Substitutions in a nanobody against a Tll0287-like protein

The starting design is a 118-residue nanobody (VHH) modelled against a mostly helical surface of its target, a Tll0287-like domain-containing protein from Campylobacterota.

Target sequence: MKLLHSMALLTLTTTLLMATPGDEQEKHIQRTVDLGKSSATLLLQTLGKNMKANMKSGGVMNALNFCSQEAFTLTDKVNTQLEKGVEVKRISLKYRNPANAPQGNEIKILNSFENLKNENVILPKFLVEYVDASTYKYYQPIVIDNAVCLKCHGNVSENPELQKAIAEKYPMDKATGYKMNDVRGAVVVTVKH

Starting design: DVQLVESGGGLVQPGGSLRLSCVASGFTFRNYKMGWVRQAPGKGLEWVSEILGNILIDYADSVKGRFAISRDNAKNTLYLQMNRLKPEDTAVYYCARGEYGSDEFDYAGQGTQVTVSS

Structure prediction before any mutation:
């Protein structure tokens, strides 16, 4: 009588109800997306509100001073607000501040965003990179999407005072000559599981 | 299950102070923006304040300089210190949660009554 086949099938279904390696990876991906979205939003809103306030109070020159003096302090402060094992930063191939230089595989991800944009592909809102079993990275592209961004990142040749200030504060600056819809860089959120 | 439990309301004289607390459970508290909304008698909901992490804080003009929002992520608790209270601050105060990036809150508690009168 086929009781042993029914027991083997029940054992197999019981095994399938337990967490498998694929189920663990899917949970890690979902957690990475959730933390990536929340961490990236917190960073961008914090920097954006402070940049807007500085632009309103003192124009482009005051906004540049904010970038040179406070933006990385605020980025560090945002990181203290994140749960353990979560880190956020901004990266760019054309970084103004060397602290935004991409590292390792981040360069390939940024190049992929630029390649997709150059092929008229609508960029995804984010990508997730598998680094290893316990480490995932969330990438959110930053696109030039309003004219205010171009005050510091567009053609600055007609503003000699701004050009001089950029050269003094960021002697390694690469972050001018952008146009609307160009990829400025990305937010990267690293999540440890 | 998301739960937000407010406390610390009561009757206070004009010029007095109260400290509201909101204990949160059922979600990872530090990953959400938190805020306070209030409803005065016969009126609609009024946004009072919000806090993103312990870093980005904003207030309605009517309370700016008198109220101080804060949060303790280790205790899953949101606070509102209310100073120099006025009769127009009389309302039910609701603790609220929202996603970062949203203009709205997606959960609110049952509220705590604040009454400012002689």
């Amino acid at each position: 009588m086929k009781l042993l086949h029914s027991m083997a099938l029940l054992t197999l279904t019981t095994t399938l109800l337990m967490a498998t390696p694929g189920d663990e990876q899917e949970k890690h991906i979902q957690r990475t997306v959730d933390l990536g979205k929340s961490s990236a939003t917190l960073l961008l809103q914090t920097l954006g509100k402070n940049m807007k306030a500085n632009m309103k109070s003192g124009g482009v020159m005051n906004a540049l001073n904010f970038c040179s003096q406070e933006a990385f302090t605020l980025t560090d402060k945002v990181n203290t607000q994140l749960e353990k094992g979560v880190e956020v930063k901004r990266i760019s191939l054309k970084y103004r501040n060397p602290a935004n230089a991409p590292q390792g595989n981040e360069i390939k991800i940024l190049n992929s965003f630029e390649n997709l944009k150059n092929e008229n592909v609508i960029l995804p809102k984010f990508l997730v990179e598998y680094v290893d079993a316990s480490t995932y990275k969330y990438y959110q592209p930053i696109v030039i999407d309003n004219a205010v961004c171009l005050k510091c990142h567009g053609n600055v040749s007609e503003n000699p005072e701004l050009q001089k200030a950029i050269a003094e504060k960021y002697p390694m600056d690469k972050a001018t000559g952008y146009k609307m819809n160009d990829v400025r860089g990305a937010v990267v959120v690293t999540v440890k599981h | 299950d998301v739960q937000l439990v407010e406390s610390g309301g009561g009757l206070v004289q004009p010029g007095g102070s109260l400290r509201l607390s909101c204990v949160a459970s059922g979600f990872t508290f530090r990953n959400y923006k938190m805020g306070w909304v209030r409803q005065a008698p016969g009126k609609g909901l009024e946004w009072v304040s919000e806090i993103l992490g312990n870093i980005l804080i904003d207030y309605a003009d009517s309370v700016k300089g008198r109220f101080a929002i804060s949060r303790d992520n280790a205790k899953n608790t949101l606070y509102l210190q209310m100073n120099r209270l006025k009769p127009e601050d009389t309302a039910v105060y609701y603790c609220a949660r929202g996603e970062y990036g949203s203009d709205e809150f997606d959960y609110a508690g049952q509220g705590t009554q604040v009454t400012v009168s002689s």

Numbering is sequential along each chain and follows no antibody scheme. Binder L52 and Y100 both rest on target L42, and Y100 also covers target S38 and T41. Binder I55 sits against target T46, K77 and V78, while binder L56 lies along target Q45, T46 and K49. Binder D58 forms a salt bridge with that lysine, and binder R30, N31 and N54 make hydrogen bonds along the target stretch from Q81 to E83.

All structures and outcomes here come from computation, and none is measured in the laboratory. Each mutant is built from the running best and compared with it, and its substitutions carry forward only if it ranks higher.

1. Q: What does Y100→V/G101→P do to the starting design? A: The mutant ranks lower. Binder Y100 normally covers target S38, T41 and L42, and G101 grazes T41 and Q45, but the mutant cannot be placed reliably. Valine offers less surface than tyrosine and proline restricts the backbone, so either could be responsible.

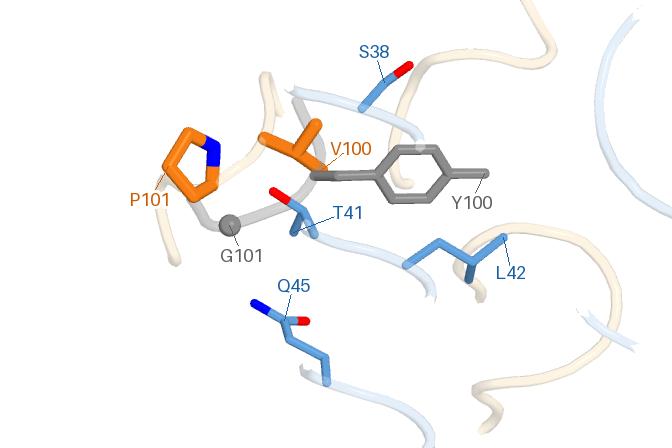
Y100→V/G101→P near target S38, T41, L42 and Q45, with old side chains gray, new ones orange and target residues blue. Each close-up shows one of several predicted models, with close polar atoms joined by dashes; the discussion ignores those that don't recur across predictions.

2. Q: How does L52→Y/N54→Y fare? A: Predicted affinity is far lower. Beforehand, binder L52 touches target L42 and the backbone of binder N54 hydrogen-bonds to target Q81. No trustworthy model shows where the tyrosines go, so the loss cannot be assigned to either one.

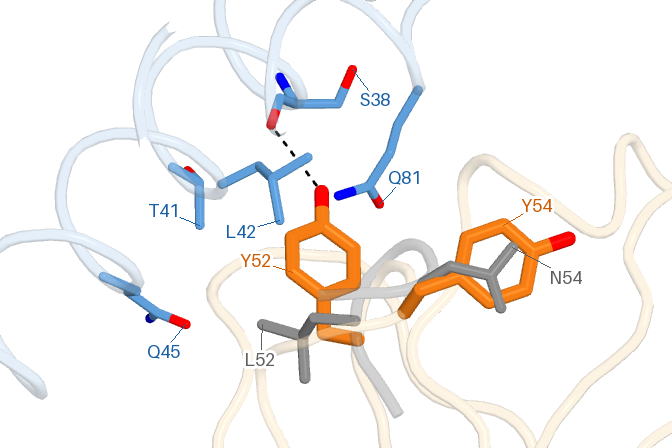
L52→Y/N54→Y beside target S38, T41, L42, Q45 and Q81.

3. Q: What follows from R30→I/I55→V? A: The modelled interface improves, and this mutant becomes the running best. Binder position 30 trades hydrogen bonds to the backbone of target Q81 and L82 for packing against those residues, still touching E83. Binder V55 keeps the contacts with target T46, K77 and V78 and adds L42, while binder N54 gains a hydrogen bond to target Q81. A smaller branched side chain may let the loop settle more snugly, though neither substitution is tested alone.

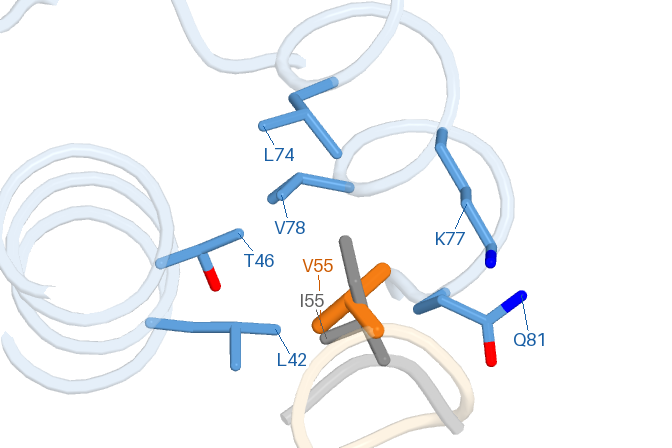
I55→V among target L42, T46, L74, K77, V78 and Q81.

4. Q: With I30 and V55 in place, what does V55→R/Y100→V do? A: It is predicted to destabilize the complex greatly. Binder V55 and Y100 both contact target L42 in the running best, whereas their replacements have no dependable position. A long, charged side chain in a partly nonpolar site and the loss of an aromatic ring are both plausible costs.

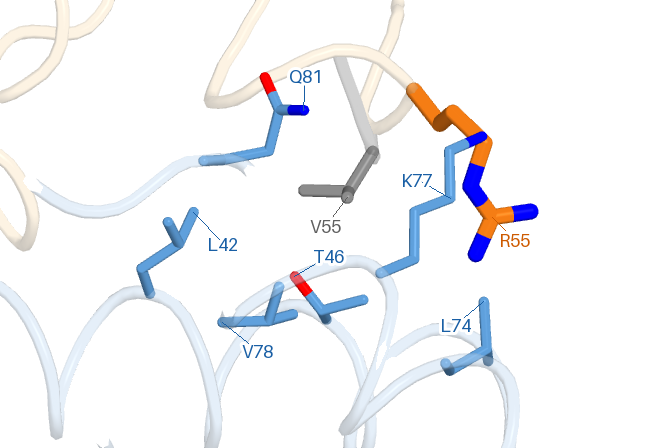
V55→R laid onto the earlier pose, near target L42, T46, K77 and V78.

5. Q: How does G53→A/Y100→W compare? A: It ranks far lower. Binder G53 only brushes target Q81, and binder Y100 lies on target S38, T41 and L42; the new contacts are uncertain. The loop may need glycine's backbone freedom, or tryptophan may fit the tyrosine site poorly.

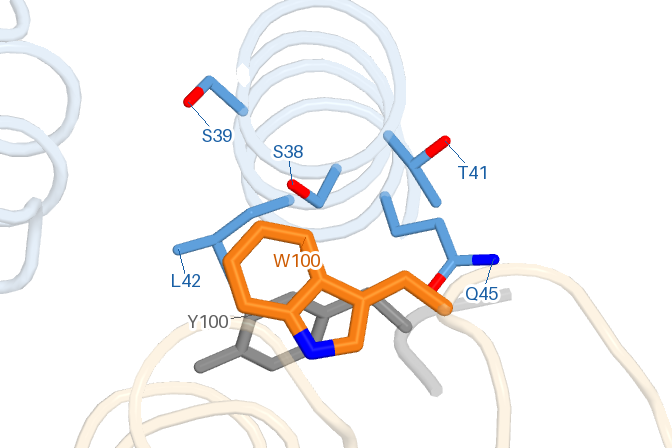
Y100→W beside target S38, S39, T41, L42 and Q45.

6. Q: What is the effect of T28→R/V55→S? A: The pair is computed to be highly unfavorable, and no convincing arrangement emerges. Binder T28 hardly reaches target E83, while binder V55 nestles against target L42, T46, K77 and V78. Small, polar serine may give up that packing, although the arginine could also contribute.

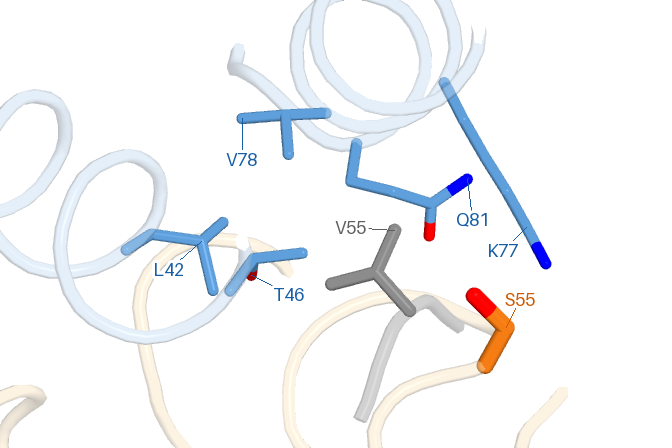
V55→S overlaid on the earlier pose, with target L42, T46, K77, V78 and Q81.

7. Q: Where does V55→R/Y100→G rank? A: Far below the running best. Its contacts cannot be read with confidence, but glycine has no side chain to cover target S38, T41 and L42, and arginine again replaces the valine next to target V78. Both patches may suffer.

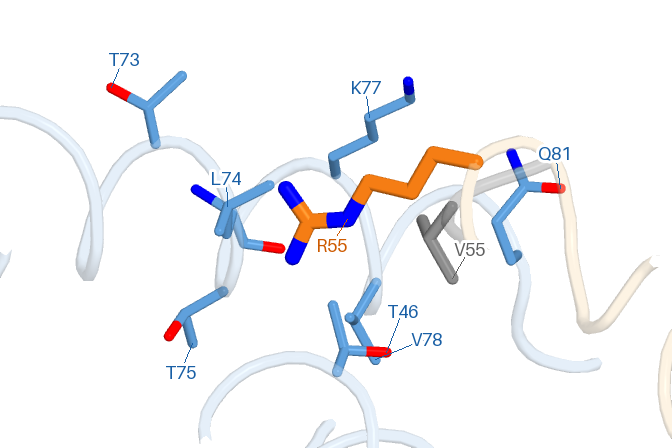
V55→R placed on the earlier pose, near target T46, L74, K77, V78 and Q81.

8. Q: What happens with L52→W/G101→T? A: Predicted affinity is far higher, and both substitutions join the running best. Where binder L52 touches only target L42, W52 spreads over T41, L42 and Q45. Binder position 101 exchanges a backbone hydrogen bond to target Q45, present in the previous running best, for packing against target K37. Binder L56 also regains contact with target T46. The broad indole and the added threonine side chain probably cover more of the helix, but their shares of the gain cannot be separated.

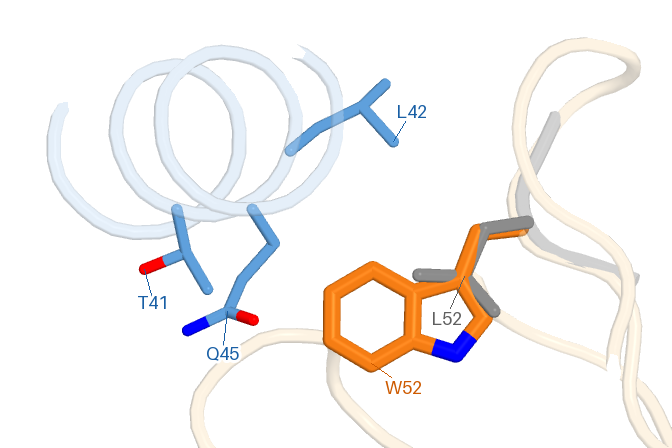
L52→W against target T41, L42 and Q45.

9. Q: With W52 and T101 carried forward, how does L56→Y/Y100→W fare? A: The modelled interface deteriorates sharply. Binder L56 lies along target Q45, T46 and K49, and binder Y100 along target S38, T41 and L42, but neither new ring can be located reliably. These sites may lack room for larger side chains.

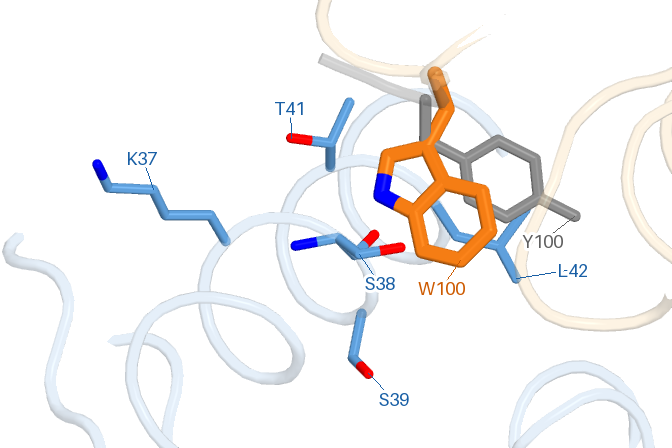
Y100→W laid onto the earlier pose, beside target K37, S38, T41 and L42.

10. Q: What does N54→L/T101→W bring? A: A large drop in predicted affinity, with no clear binding geometry. In the running best, binder N54 hydrogen-bonds to target Q81 and has backbone hydrogen bonds with K77 and Q81, while binder T101 leans on target K37. Leucine lacks asparagine's polar amide and tryptophan is much bulkier than threonine; either difference could matter.

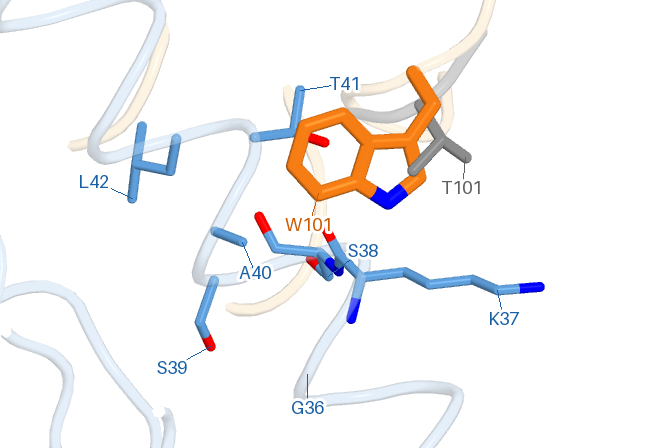
T101→W overlaid on the earlier pose, along target G36 to L42.

11. Q: How does V55→Q/Y100→T affect the complex? A: It is predicted to be strongly destabilizing. Binder V55 and Y100 both pack around target L42, and where their replacements sit is unresolved. Glutamine is uncharged but may still be too polar or long, and threonine keeps a hydroxyl without the ring's broad surface.

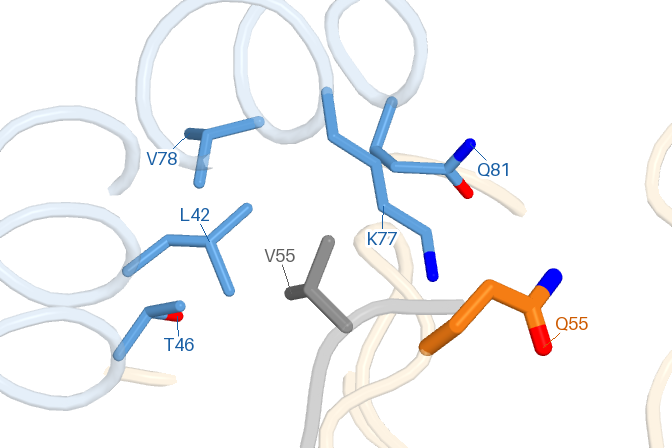
V55→Q placed on the earlier pose, among target L42, T46, K77, V78 and Q81.

12. Q: What comes of V55→R/T101→R? A: The mutant ranks far lower and has no credible placement. Binder V55 normally contacts target K77 among its neighbors, and binder T101 contacts target K37. Each arginine would therefore lie near a lysine, suggesting charge repulsion as well as crowding.

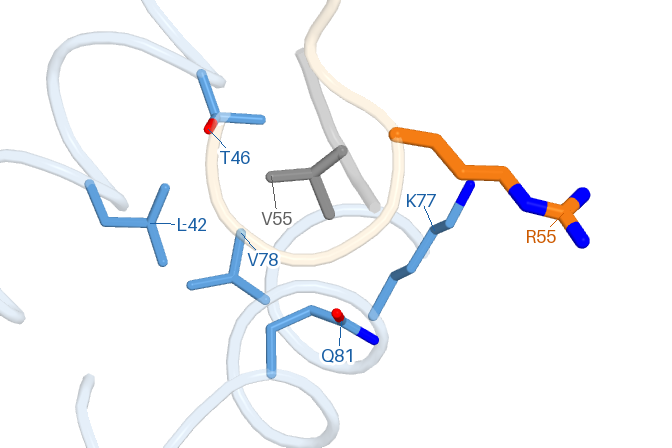
V55→R laid onto the earlier pose, with target L42, T46, K77, V78 and Q81.

13. Q: How does I30→M/N31→R compare? A: It is computed to be unfavorable. Binder M30 keeps isoleucine's contacts with target Q81 and E83 and adds L82. At binder position 31, a hydrogen bond to target E83 becomes a salt bridge, with packing on target L35 and E83. However, the new arginine also approaches the target's own R31, and that repulsion may outweigh the added contacts.

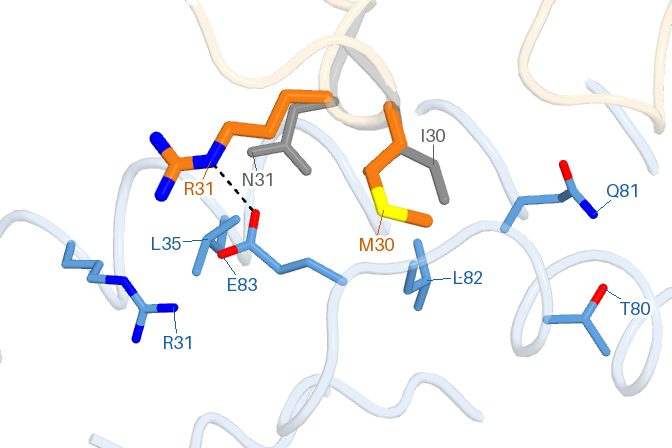
I30→M/N31→R near target R31, L35, Q81, L82 and E83.

14. Q: What does N31→S/G53→L do? A: Predicted affinity falls steeply, and the model is too uncertain to show new contacts. Serine may be too short to keep the hydrogen bond from binder N31 to target E83. Leucine may also crowd the loop where binder G53 skims target Q81.

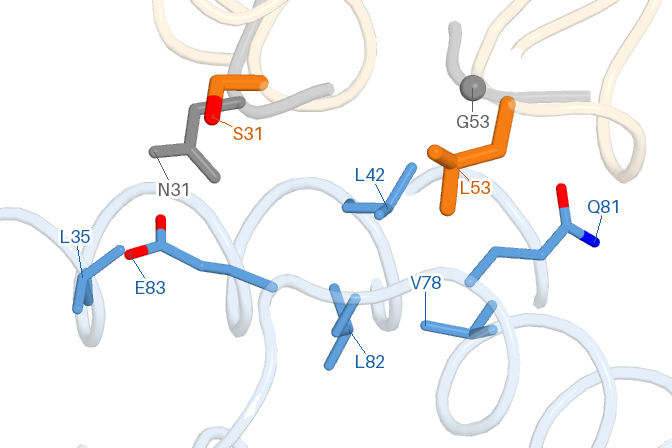
N31→S/G53→L beside target L35, L42, V78, Q81 and E83.

15. Q: What is the result of N54→I/L56→V? A: The modelled interface deteriorates greatly. Binder I54 retains packing and a backbone hydrogen bond with target Q81, but loses the side-chain bond to Q81 and the backbone bond to K77. Binder V56 still touches target T46 and K49 but, unlike leucine, misses Q45. Lost polar bonding, shorter reach or both may explain the decline.

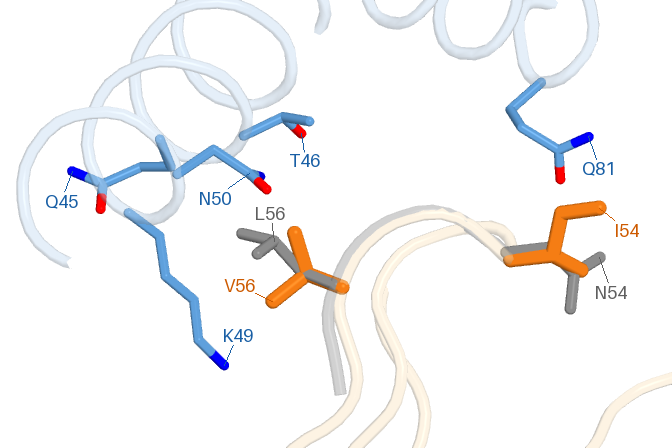
N54→I/L56→V with target Q45, T46, K49, N50 and Q81.

16. Q: Where does I30→N/G53→K rank? A: Much lower than the running best, with no reliable geometry. Asparagine may be a poor substitute for the nonpolar packing of binder I30 on target Q81 and E83. Lysine adds length and charge where binder G53 passes close to target Q81, which could disturb the loop.

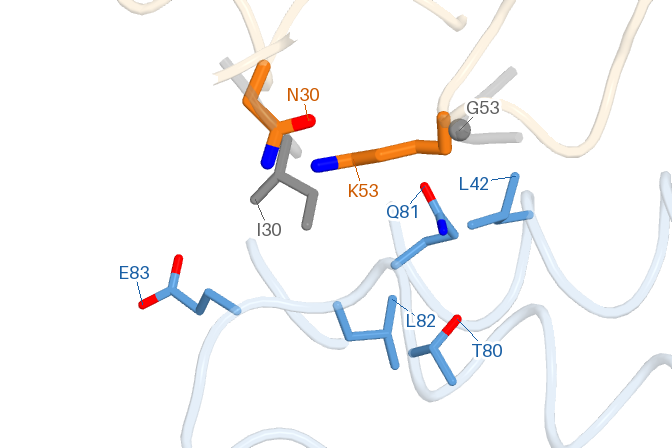
I30→N/G53→K near target L42, T80, Q81, L82 and E83.

The best design overall is mutant 8, which carries R30→I/L52→W/I55→V/G101→T. It ranks far above the starting design, and its interface is predicted with confidence.

Final design: DVQLVESGGGLVQPGGSLRLSCVASGFTFINYKMGWVRQAPGKGLEWVSEIWGNVLIDYADSVKGRFAISRDNAKNTLYLQMNRLKPEDTAVYYCARGEYTSDEFDYAGQGTQVTVSS

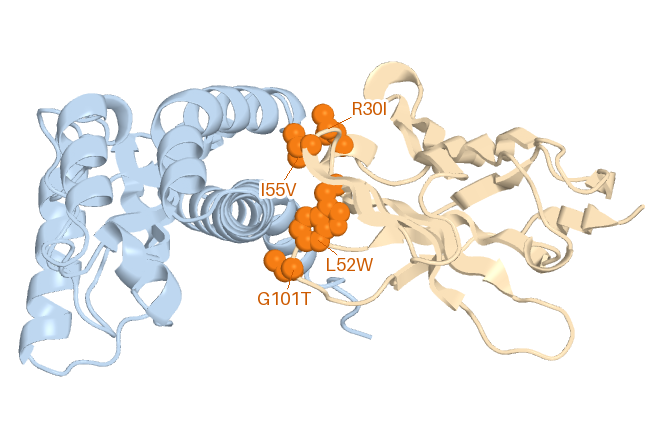
The whole final complex, with the target pale blue, the binder pale orange and side chains that differ from the start as orange spheres.

Against this target, the predictions favor nonpolar and aromatic packing around target L42, supplied by a broad tryptophan at binder position 52, a compact valine at 55 and a tyrosine at 100. Binder L56 extends the patch to target Q45, T46 and K49, and the modest side chain of binder T101 reaches target K37. Toward target Q81 and E83, they favor nonpolar packing from binder I30 and neutral hydrogen-bonding amides: binder N54 and N73 for Q81, and binder N31 for E83.

The predictions disfavor mutants with polar or charged side chains at binder position 55, replacements for binder G53, N54, L56 or Y100, or arginine near target R31, K37 or K77. Because every mutant changes two positions, these preferences are inferred from pairs and are not established for any single residue.